# A nanobody meets a coiled coil

Our starting design was a 118-residue nanobody that laid its three binding loops against the helices of a coiled coil domain-containing protein from a Deltaproteobacteria bacterium.

The nanobody: QVQLVQSGGGLVQAGGSLRLSCAASVRFVSIRAMGWYRQAPGKQRELVADISLVGSTNYADSGKGRFTISRDNAKNTVYLQMNRLKPEDTAVYYCHAAWGYKGRGEAWGQGTQVTVSS

The target: MLRKAYLKKLESRLEDWVDEISRIRGEAEKAKADMKITYREQLEVLRSRQERALERIRELRDAGAGNWGKFKSSAEGAVEDLKKAVEDAIAKLRKSA

Predicted complex (target, then binder):
């Protein structure tokens, strides 16, 4: 897989998880008062992980051939961490309901 | 709903520079790609440049080498730096954003006139 094509695939994965975060924000808007703080706490975790994943993908975008593999692994890890954070937030919000 | 508010157009002499800005007002949606299109009288709206969420850029041939697109994700704002402007660059410039699920939502700014005099 060409490096540019792989980068686009990884960007698309990030964007799909960012869509899930937007869905959770919409849920927070409709949430009962007793859940508002829980949603805010979870959304802050997700915002932090999203920022980290964006940064690692930007580093991969700017990487040269000689260090591509290092940045690829780091960016993949950050997107995977974001995925797990979204899944954990959904589970925690369900338990608190 | 995404609302795009543009600024920065105007009148400039050939060879001059302008910087366009466009800020997205968003609440509960993700913004994916942002970019700029332009439309001259009697012509179809055409892509000038776009930029992905991670900063990957794409430029139309007409402005390549003279125009630079950039993005500030914290402000949901996209910029177009236009250098060495030519009369042929005269057009209404429109900000564009792809948003929501799979980028299927679309939003346009109000348009700003760029006029390049010889």
């Amino acid at each position: 897989m060409l490096r540019k094509a792989y980068l686009k695939k990884l960007e698309s994965r990030l964007e799909d998880w960012v869509d899930e975060i937007s869905r959770i924000r919409g849920e927070a808007e409709k949430a009962k008062a007793d859940m508002k703080i829980t949603y805010r706490e979870q959304l802050e975790v997700l915002r932090s992980r999203q920022e980290r994943a964006l940064e690692r993908i930007r580093e991969l975008r700017d990487a040269g051939a000689g260090n591509w593999g290092k940045f690829k692994s780091s960016a993949e890890g950050a997107v995977e961490d974001l995925k797990k954070a979204v899944e954990d937030a959904i589970a925690k919000l369900r338990k608190s309901a | 709903q995404v609302q795009l508010v543009q600024s920065g157009g105007g009148l400039v002499q050939a060879g001059g520079s302008l910087r366009l800005s466009c800020a997205a007002s968003v609440r509960f949606v993700s913004i994916r790609a942002m970019g700029w299109y332009r439309q001259a009288p009697g012509k179809q709206r055409e892509l000038v440049a776009d930029i992905s969420l991670v900063g990957s850029t794409n430029y139309a041939d007409s402005g390549k080498g003279r125009f630079t697109i950039s993005r500030d994700n914290a402000k949901n704002t996209v910029y177009l730096q236009m250098n060495r402007l030519k009369p042929e660059d005269t057009a209404v410039y429109y900000c564009h954003a792809a948003w929501g699920y799979k980028g299927r939502g679309e939003a346009w700014g109000q348009g700003t006139q760029v006029t390049v005099s010889s």

Numbering runs sequentially along each chain, without an antibody scheme. In CDR1, F28 rested on target R25, G26 and E29, while S30 and R32, joined by CDR3's K102, faced an acidic patch of target E15, D16 and D19. CDR2 reached target E11 and the hydrophobic target residues L54 and I57. Every structure and outcome here was computed rather than measured.

## Mutant 1

We began with R32H, A98S, K102G and G105N. R32 had formed salt bridges across the acidic patch, K102 had engaged target D16 and D19, and the others had no steady contact. With these mutations, binding was expected to stay about level with the start, which remained the current lead.

H32 packed against target E15 and D19 and hydrogen-bonded to D19, G102 lost contact, and S30 switched its hydrogen bond from target D19 to S22. The salt bridges seemed replaceable, perhaps because exposed charges already interact well with water.

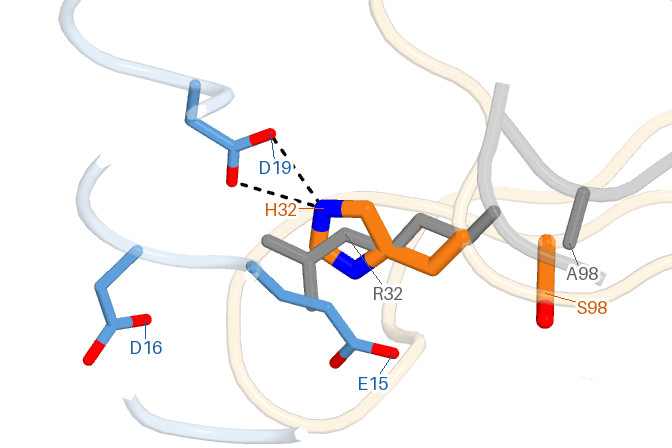
R32H and A98S are shown near target E15, D16 and D19, with old side chains gray, new ones orange and target residues blue. Each close-up shows one of several predicted models, with close polar atoms joined by dashes; the text goes by what most predictions agree on, which may be fewer bonds.

## Mutant 2

Next came S30T, R32H and V54A. S30 had hydrogen-bonded to target D19, R32 had paired with the acidic patch, and V54 had leaned on target E11, L54 and I57. Built into the current lead, these mutations tightened predicted binding greatly, and all were carried forward.

T30 and L53 now packed against target V18, while H32 met target E15 and D19. New backbone hydrogen bonds joined T30 to target S22, and F28 to target S22 and R25. A54 gave up target L54, and K102 lost its salt bridge. Threonine's extra methyl and the smaller side chains may have let the loops settle closer, though no mutation can be credited alone.

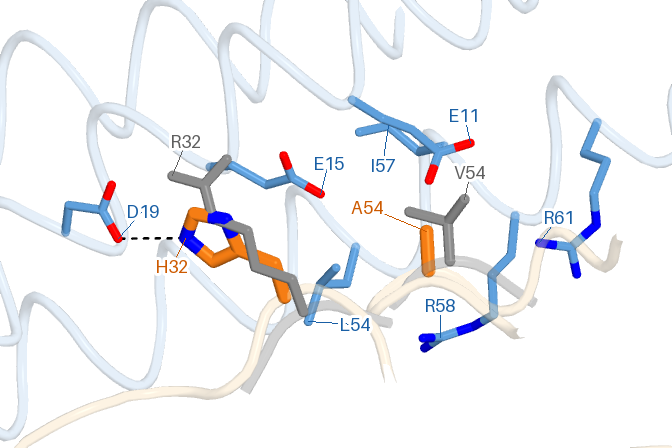
V54A and R32H, with target E11, E15, D19, L54 and I57.

## Mutant 3

This mutant combined T30E, S52T and G55S. T30 had covered target V18, S52 had hydrogen-bonded to target E11, and G55 had grazed target R61. Predicted affinity weakened sharply against the current lead.

The contacts hardly changed, so they don't explain the loss. One possibility is the cost of placing a charge against hydrophobic target V18.

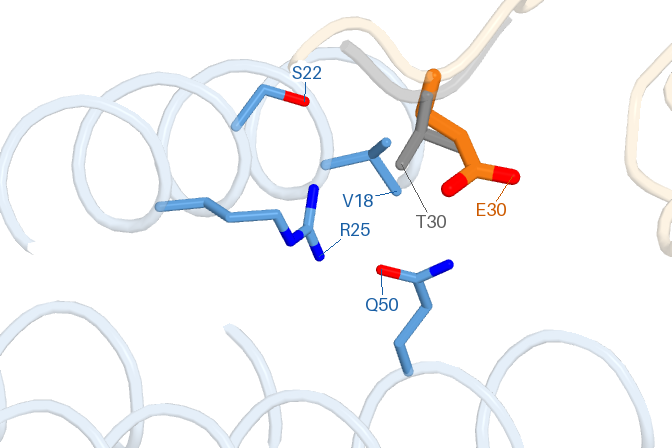
T30E, with target V18, S22, R25 and Q50.

## Mutant 4

Then came F28I, A33R, Y101V and G105N. F28 had rested on target R25, G26 and E29, Y101 had brushed target D19, and the others had no lasting contact. The computed effect on binding was favorable, and this became the current lead, with all four mutations kept.

I28 reproduced phenylalanine's contacts, V101 stayed marginal, and R33 and N105 found no steady partner. The contacts leave the gain unexplained.

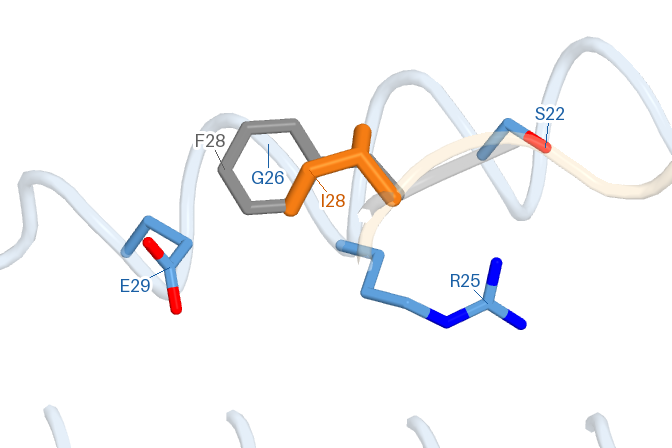
F28I, with target S22, R25, G26 and E29.

## Mutant 5

Here the mutations were V29I, T30S and S56D. V29 had skimmed target S22 and R25, T30 had covered target V18, and S56 had hydrogen-bonded to target E11. Binding was expected to fall far below the current lead's.

S30 gained a hydrogen bond to target R25 but lost the V18 packing, and binder R27 lost a salt bridge to target E29. D56 put a negative charge beside target E11, probably turning attraction into repulsion.

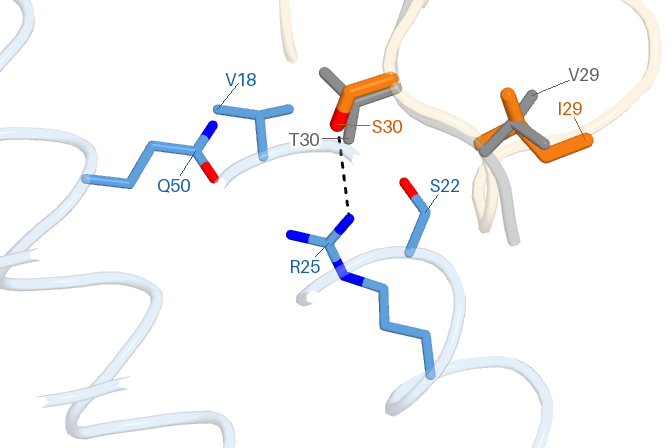
T30S and V29I, with target V18, S22, R25 and Q50.

## Mutant 6

I28L, H32Y, S52M and G55Y arrived together. I28 had packed around target G26, H32 and S52 had hydrogen-bonded to target D19 and E11 respectively, and G55 had grazed target R61. In the current lead, they loosened modelled binding severely.

No reliable placement emerged, so there were no new contacts to read. The tyrosines may have crowded the interface, and methionine lacks serine's hydroxyl.

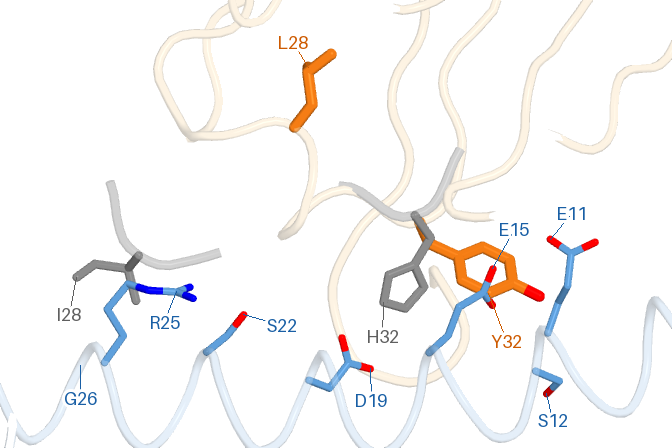
I28L and H32Y, laid onto the earlier design's pose, with target E15, D19, S22, R25 and G26.

## Mutant 7

I28G, T30S and H32K all fell in CDR1, where the old residues had packed against target G26, V18 and E15, respectively. The set greatly weakened predicted affinity relative to the current lead.

G28 kept only a backbone hydrogen bond to target R25, S30 reached target Q50, and K32 lay on target V18 while pairing with D19. The loop apparently shifted, and a new salt bridge seemed poor compensation for lost packing.

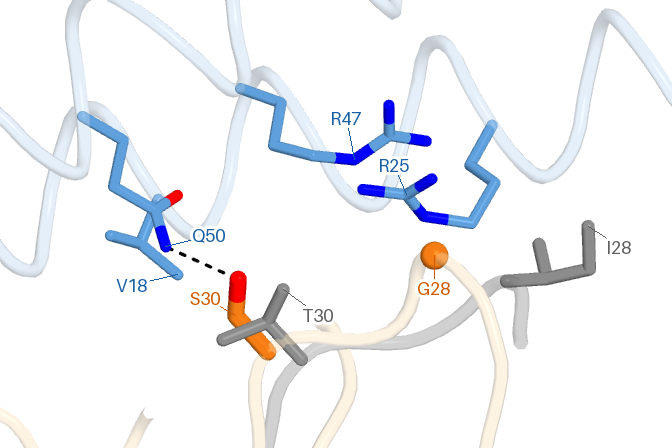
I28G and T30S, with the old binder laid onto the new pose, near target V18, R25, R47 and Q50.

## Mutant 8

Next were T30F, L53M, A54W and G55Y. T30 and L53 had shared target V18, A54 had sat against target E11 and I57, and G55 had brushed target R61. Against the current lead, the predicted effect on binding was strongly unfavorable.

The binder's position became uncertain. Three aromatic rings probably needed more room than these close-fitting sites offered.

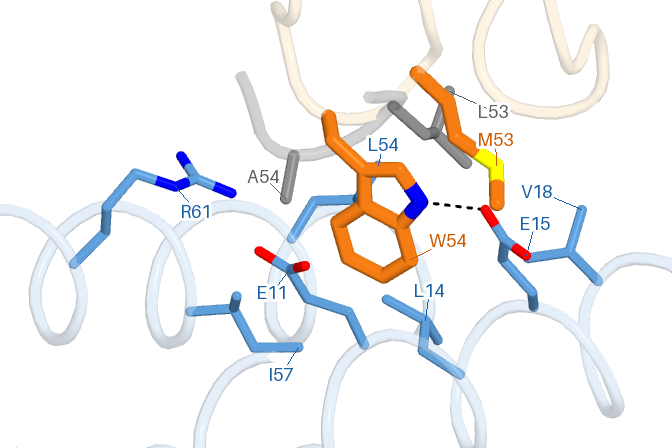
A54W and L53M, with target E11, V18, L54, I57 and R61.

## Mutant 9

This mutant carried T30S, S52P and S56R. T30 had touched target V18, and the serines had hydrogen-bonded to target E11. With these changes, binding was expected to drop steeply from the current lead.

No trustworthy arrangement was found. Arginine might seem a natural partner for glutamate, but its length may have been awkward here, and proline could have distorted CDR2.

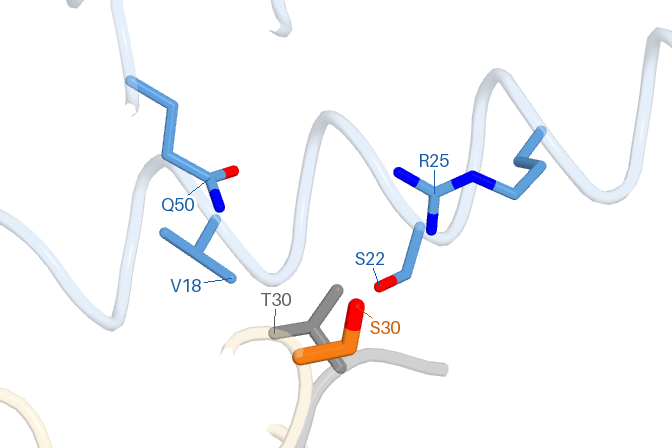
T30S, laid onto the earlier design's pose, with target V18, S22, R25 and Q50.

## Mutant 10

Then came I28V, S52L and A54G. I28 had contacted target S22, R25, G26 and E29, S52 had bonded to target E11, and A54 had packed against target E11 and I57. Introduced into the current lead, they loosened predicted binding considerably.

V28 kept its packing but lost the backbone bond to target S22. L52 could not donate serine's hydrogen bond, and G54 retained only its backbone bond to target R61. Small losses probably added up.

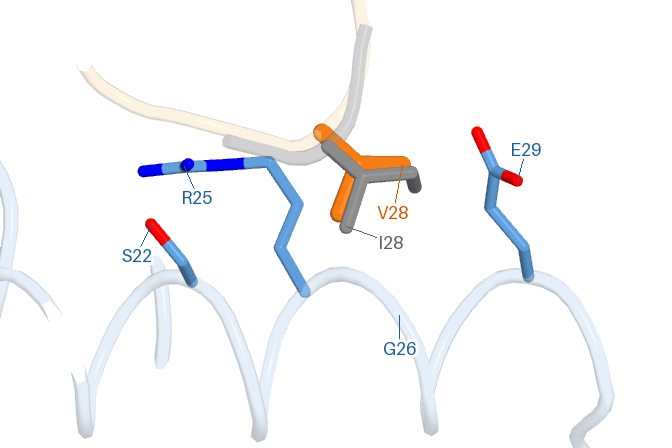
I28V, with target S22, R25, G26 and E29.

## Mutant 11

S52N, L53K and G55V changed CDR2. S52 had bonded to target E11, L53 had spanned target V18 and L54, and G55 had skimmed target R61. Computed affinity came out far weaker than the current lead's.

The nanobody could not be placed with confidence. Burying lysine's charge against hydrophobic side chains was one plausible cost.

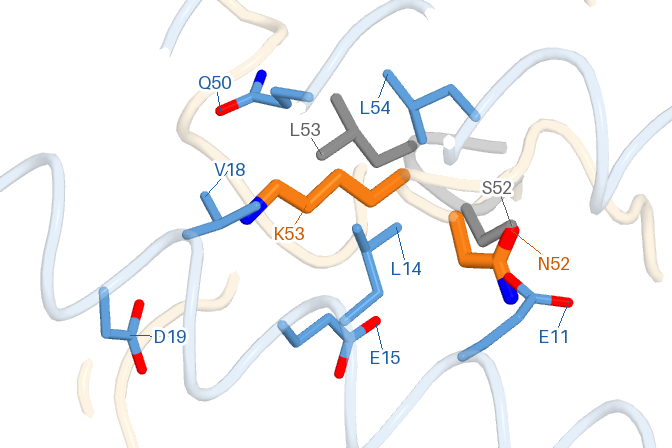
L53K and S52N, laid onto the earlier design's pose, with target E11, E15, V18 and L54.

## Mutant 12

H32Y, A54Y and V101Y each introduced tyrosine. H32 had met target E15 and D19, A54 had adjoined target E11 and I57, and V101 had grazed target D19. The modelled effect on the current lead's binding was highly unfavorable.

The geometry was unresolved. Since earlier leads had accommodated Y101, crowding at binder position 32 or 54 seemed the likelier cause.

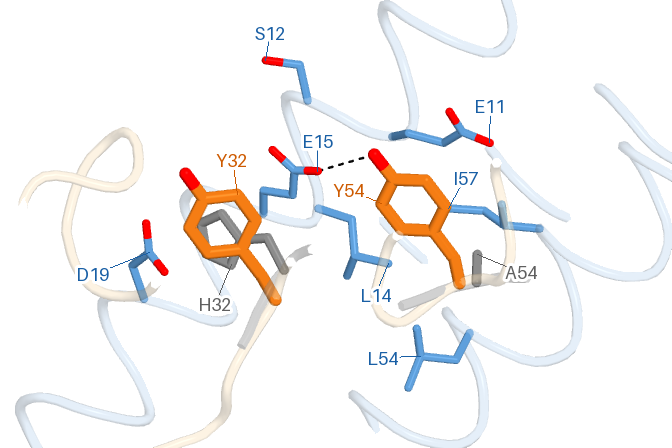
A54Y and H32Y, with target E11, E15, D19, L54 and I57.

## Mutant 13

Here we had I28M, S56N and G100K. I28 had lain along the target helix from S22 to E29, S56 had bonded to target E11, and G100 had brushed target D19. Binding was expected to decrease greatly relative to the current lead.

N56 kept the hydrogen bond and added packing against target L7 and E11, while K100 made only glancing contacts. M28 held just target E29, suggesting that CDR1 had lost its grip.

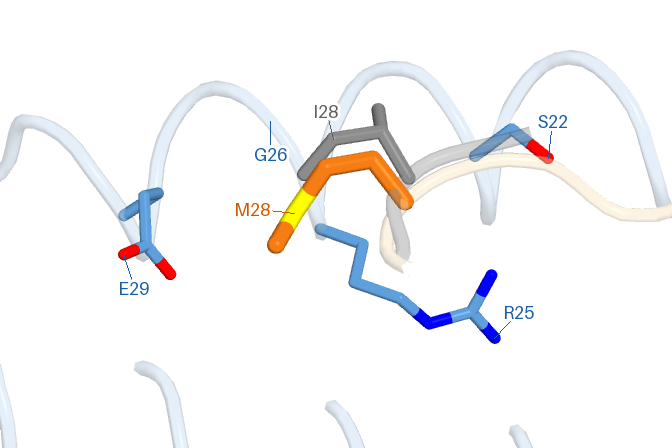
I28M, with target S22, R25, G26 and E29.

## Mutant 14

Next came R27H, I28L, L53I and G100N. R27 had paired with target E29, I28 had packed alongside, L53 had covered target V18 and L54, and G100 had skimmed target D19. Placed in the current lead, these mutations loosened predicted binding drastically.

No dependable pose resulted. Losing arginine's charge may have mattered, as may the different branching of leucine and isoleucine.

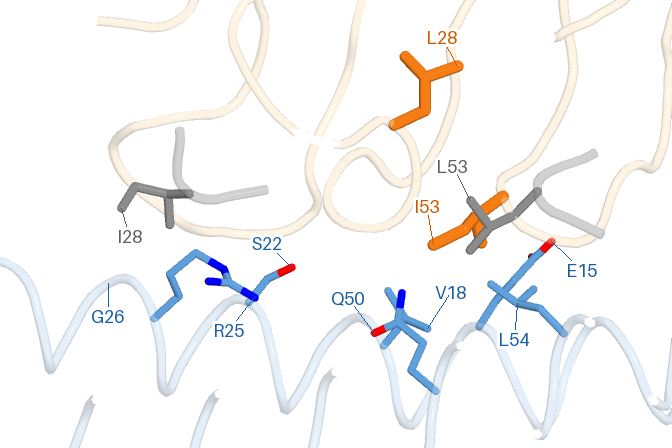
L53I and I28L, with target V18, S22, R25, G26 and L54.

## Mutant 15

This mutant combined R27L, A54V and S56D. R27 had formed a salt bridge with target E29, A54 had touched target E11 and I57, and S56 had bonded to target E11. Predicted affinity fell far short of the current lead's.

Binder V54 regained contact with target L54, but the salt bridge vanished and I28 slipped off target G26. D56 again faced target E11, making repulsion a recurring suspect.

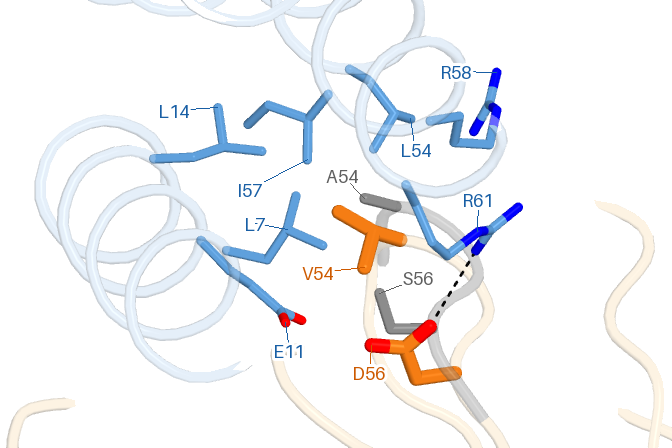
A54V and S56D, with target E11, L54, I57 and R61.

## Mutant 16

I28H, T30P, L53I and G55D followed. I28 and T30 had made backbone hydrogen bonds to the target helix, L53 had spanned target V18 and L54, and G55 had grazed target R61. Compared with the current lead, the computed effect on binding was very unfavorable.

H28 hydrogen-bonded to target E29, D55 paired with target R58, and I53 kept its packing. However, H28 lost the backbone bond to target R25, and P30, lacking an amide hydrogen, lost the bond to target S22. Those losses may have outweighed the additions.

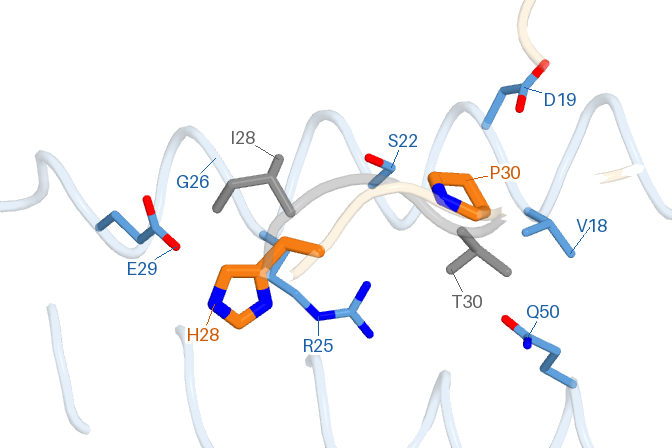
I28H and T30P, with target V18, S22, R25, G26 and E29.

## Mutant 17

Then we had T30A, S52D, L53K and G100P. T30 and L53 had rested on target V18, S52 had bonded to target E11, and G100 had brushed target D19. Binding was expected to be much weaker than the current lead's.

No convincing placement appeared. An acid near target E11 and a lysine on the hydrophobic patch were both plausible mismatches.

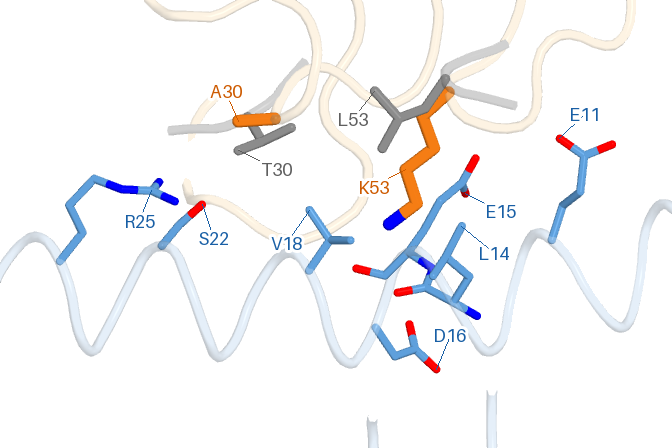
L53K and T30A, laid onto the earlier design's pose, with target E15, V18, S22 and R25.

## Mutant 18

R27G, S52W, A54R and S56R came together. R27 had paired with target E29, while the other three had surrounded target E11. Added to the current lead, they loosened modelled binding dramatically.

The pose was too uncertain to interpret. Large residues probably could not fit around target E11, even with complementary charge.

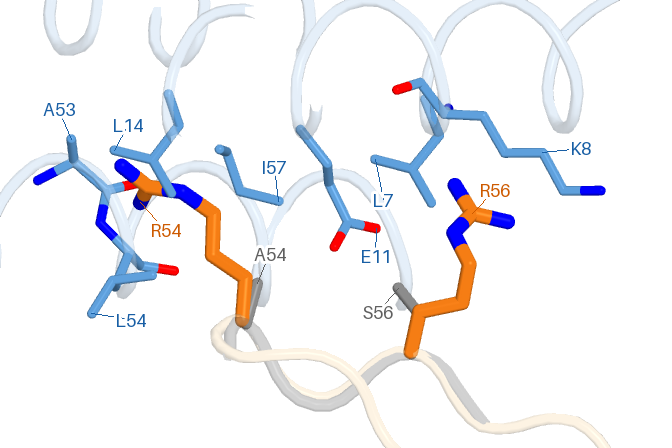
A54R and S56R, laid onto the earlier design's pose, with target L7, E11, L54 and I57.

## Mutant 19

This mutant carried I28F, G55N, S56A and G100D. I28 had contacted target S22, R25, G26 and E29, S56 had bonded to target E11, and the glycines had grazed target R61 and D19. Predicted affinity weakened greatly relative to the current lead.

F28 lacked the backbone hydrogen bonds, A56 lost the bond to target E11, and D100 approached the like-charged target D19. T30 gained a bond to target R25, and V101 packed against target D19. Earlier leads had tolerated F28, so the other mutations seemed likelier causes.

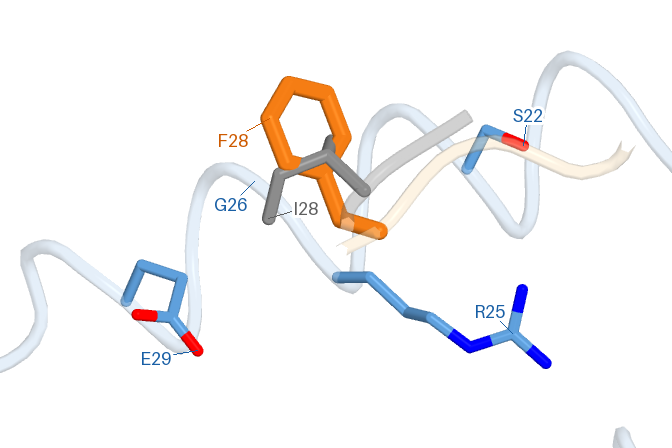
I28F, with target S22, R25, G26 and E29.

## What this target asked of a binder

The best design was mutant 4, predicted to bind far better than the start. It carried S30T, R32H and V54A, followed by F28I, A33R, Y101V and G105N.

Its sequence: QVQLVQSGGGLVQAGGSLRLSCAASVRIVTIHRMGWYRQAPGKQRELVADISLAGSTNYADSGKGRFTISRDNAKNTVYLQMNRLKPEDTAVYYCHAAWGVKGRNEAWGQGTQVTVSS

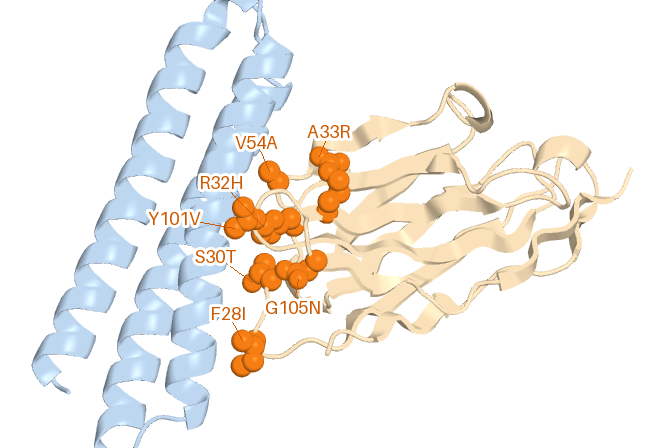
The whole final complex, with the target pale blue, the binder pale orange and side chains that differ from the start as orange spheres.

So what should we take away? Mutations always came in groups, so each position's preference is an inference. In the confidently modelled final interface, CDR1 and CDR2 carried the contacts.

In CDR1, the predictions favored arginine at 27 opposite target E29, and isoleucine at 28 lying along the helix with backbone bonds to target S22 and R25. Threonine at 30 covered target V18 while its backbone bonded to target S22, and histidine at 32 met target E15 and D19.

In CDR2, they favored small hydrogen-bond donors, the serines at 52 and 56, around target E11. Leucine at 53 suited target V18 and L54, alanine at 54 fitted against target I57, and position 55 stayed glycine.

The predictions disfavored combinations that put bulk into CDR2, acids beside target E11 or D19, or charges on target V18, as well as those that broke CDR1's backbone bonds. For all this target's charge, they favored a close fit of compact side chains over additional salt bridges.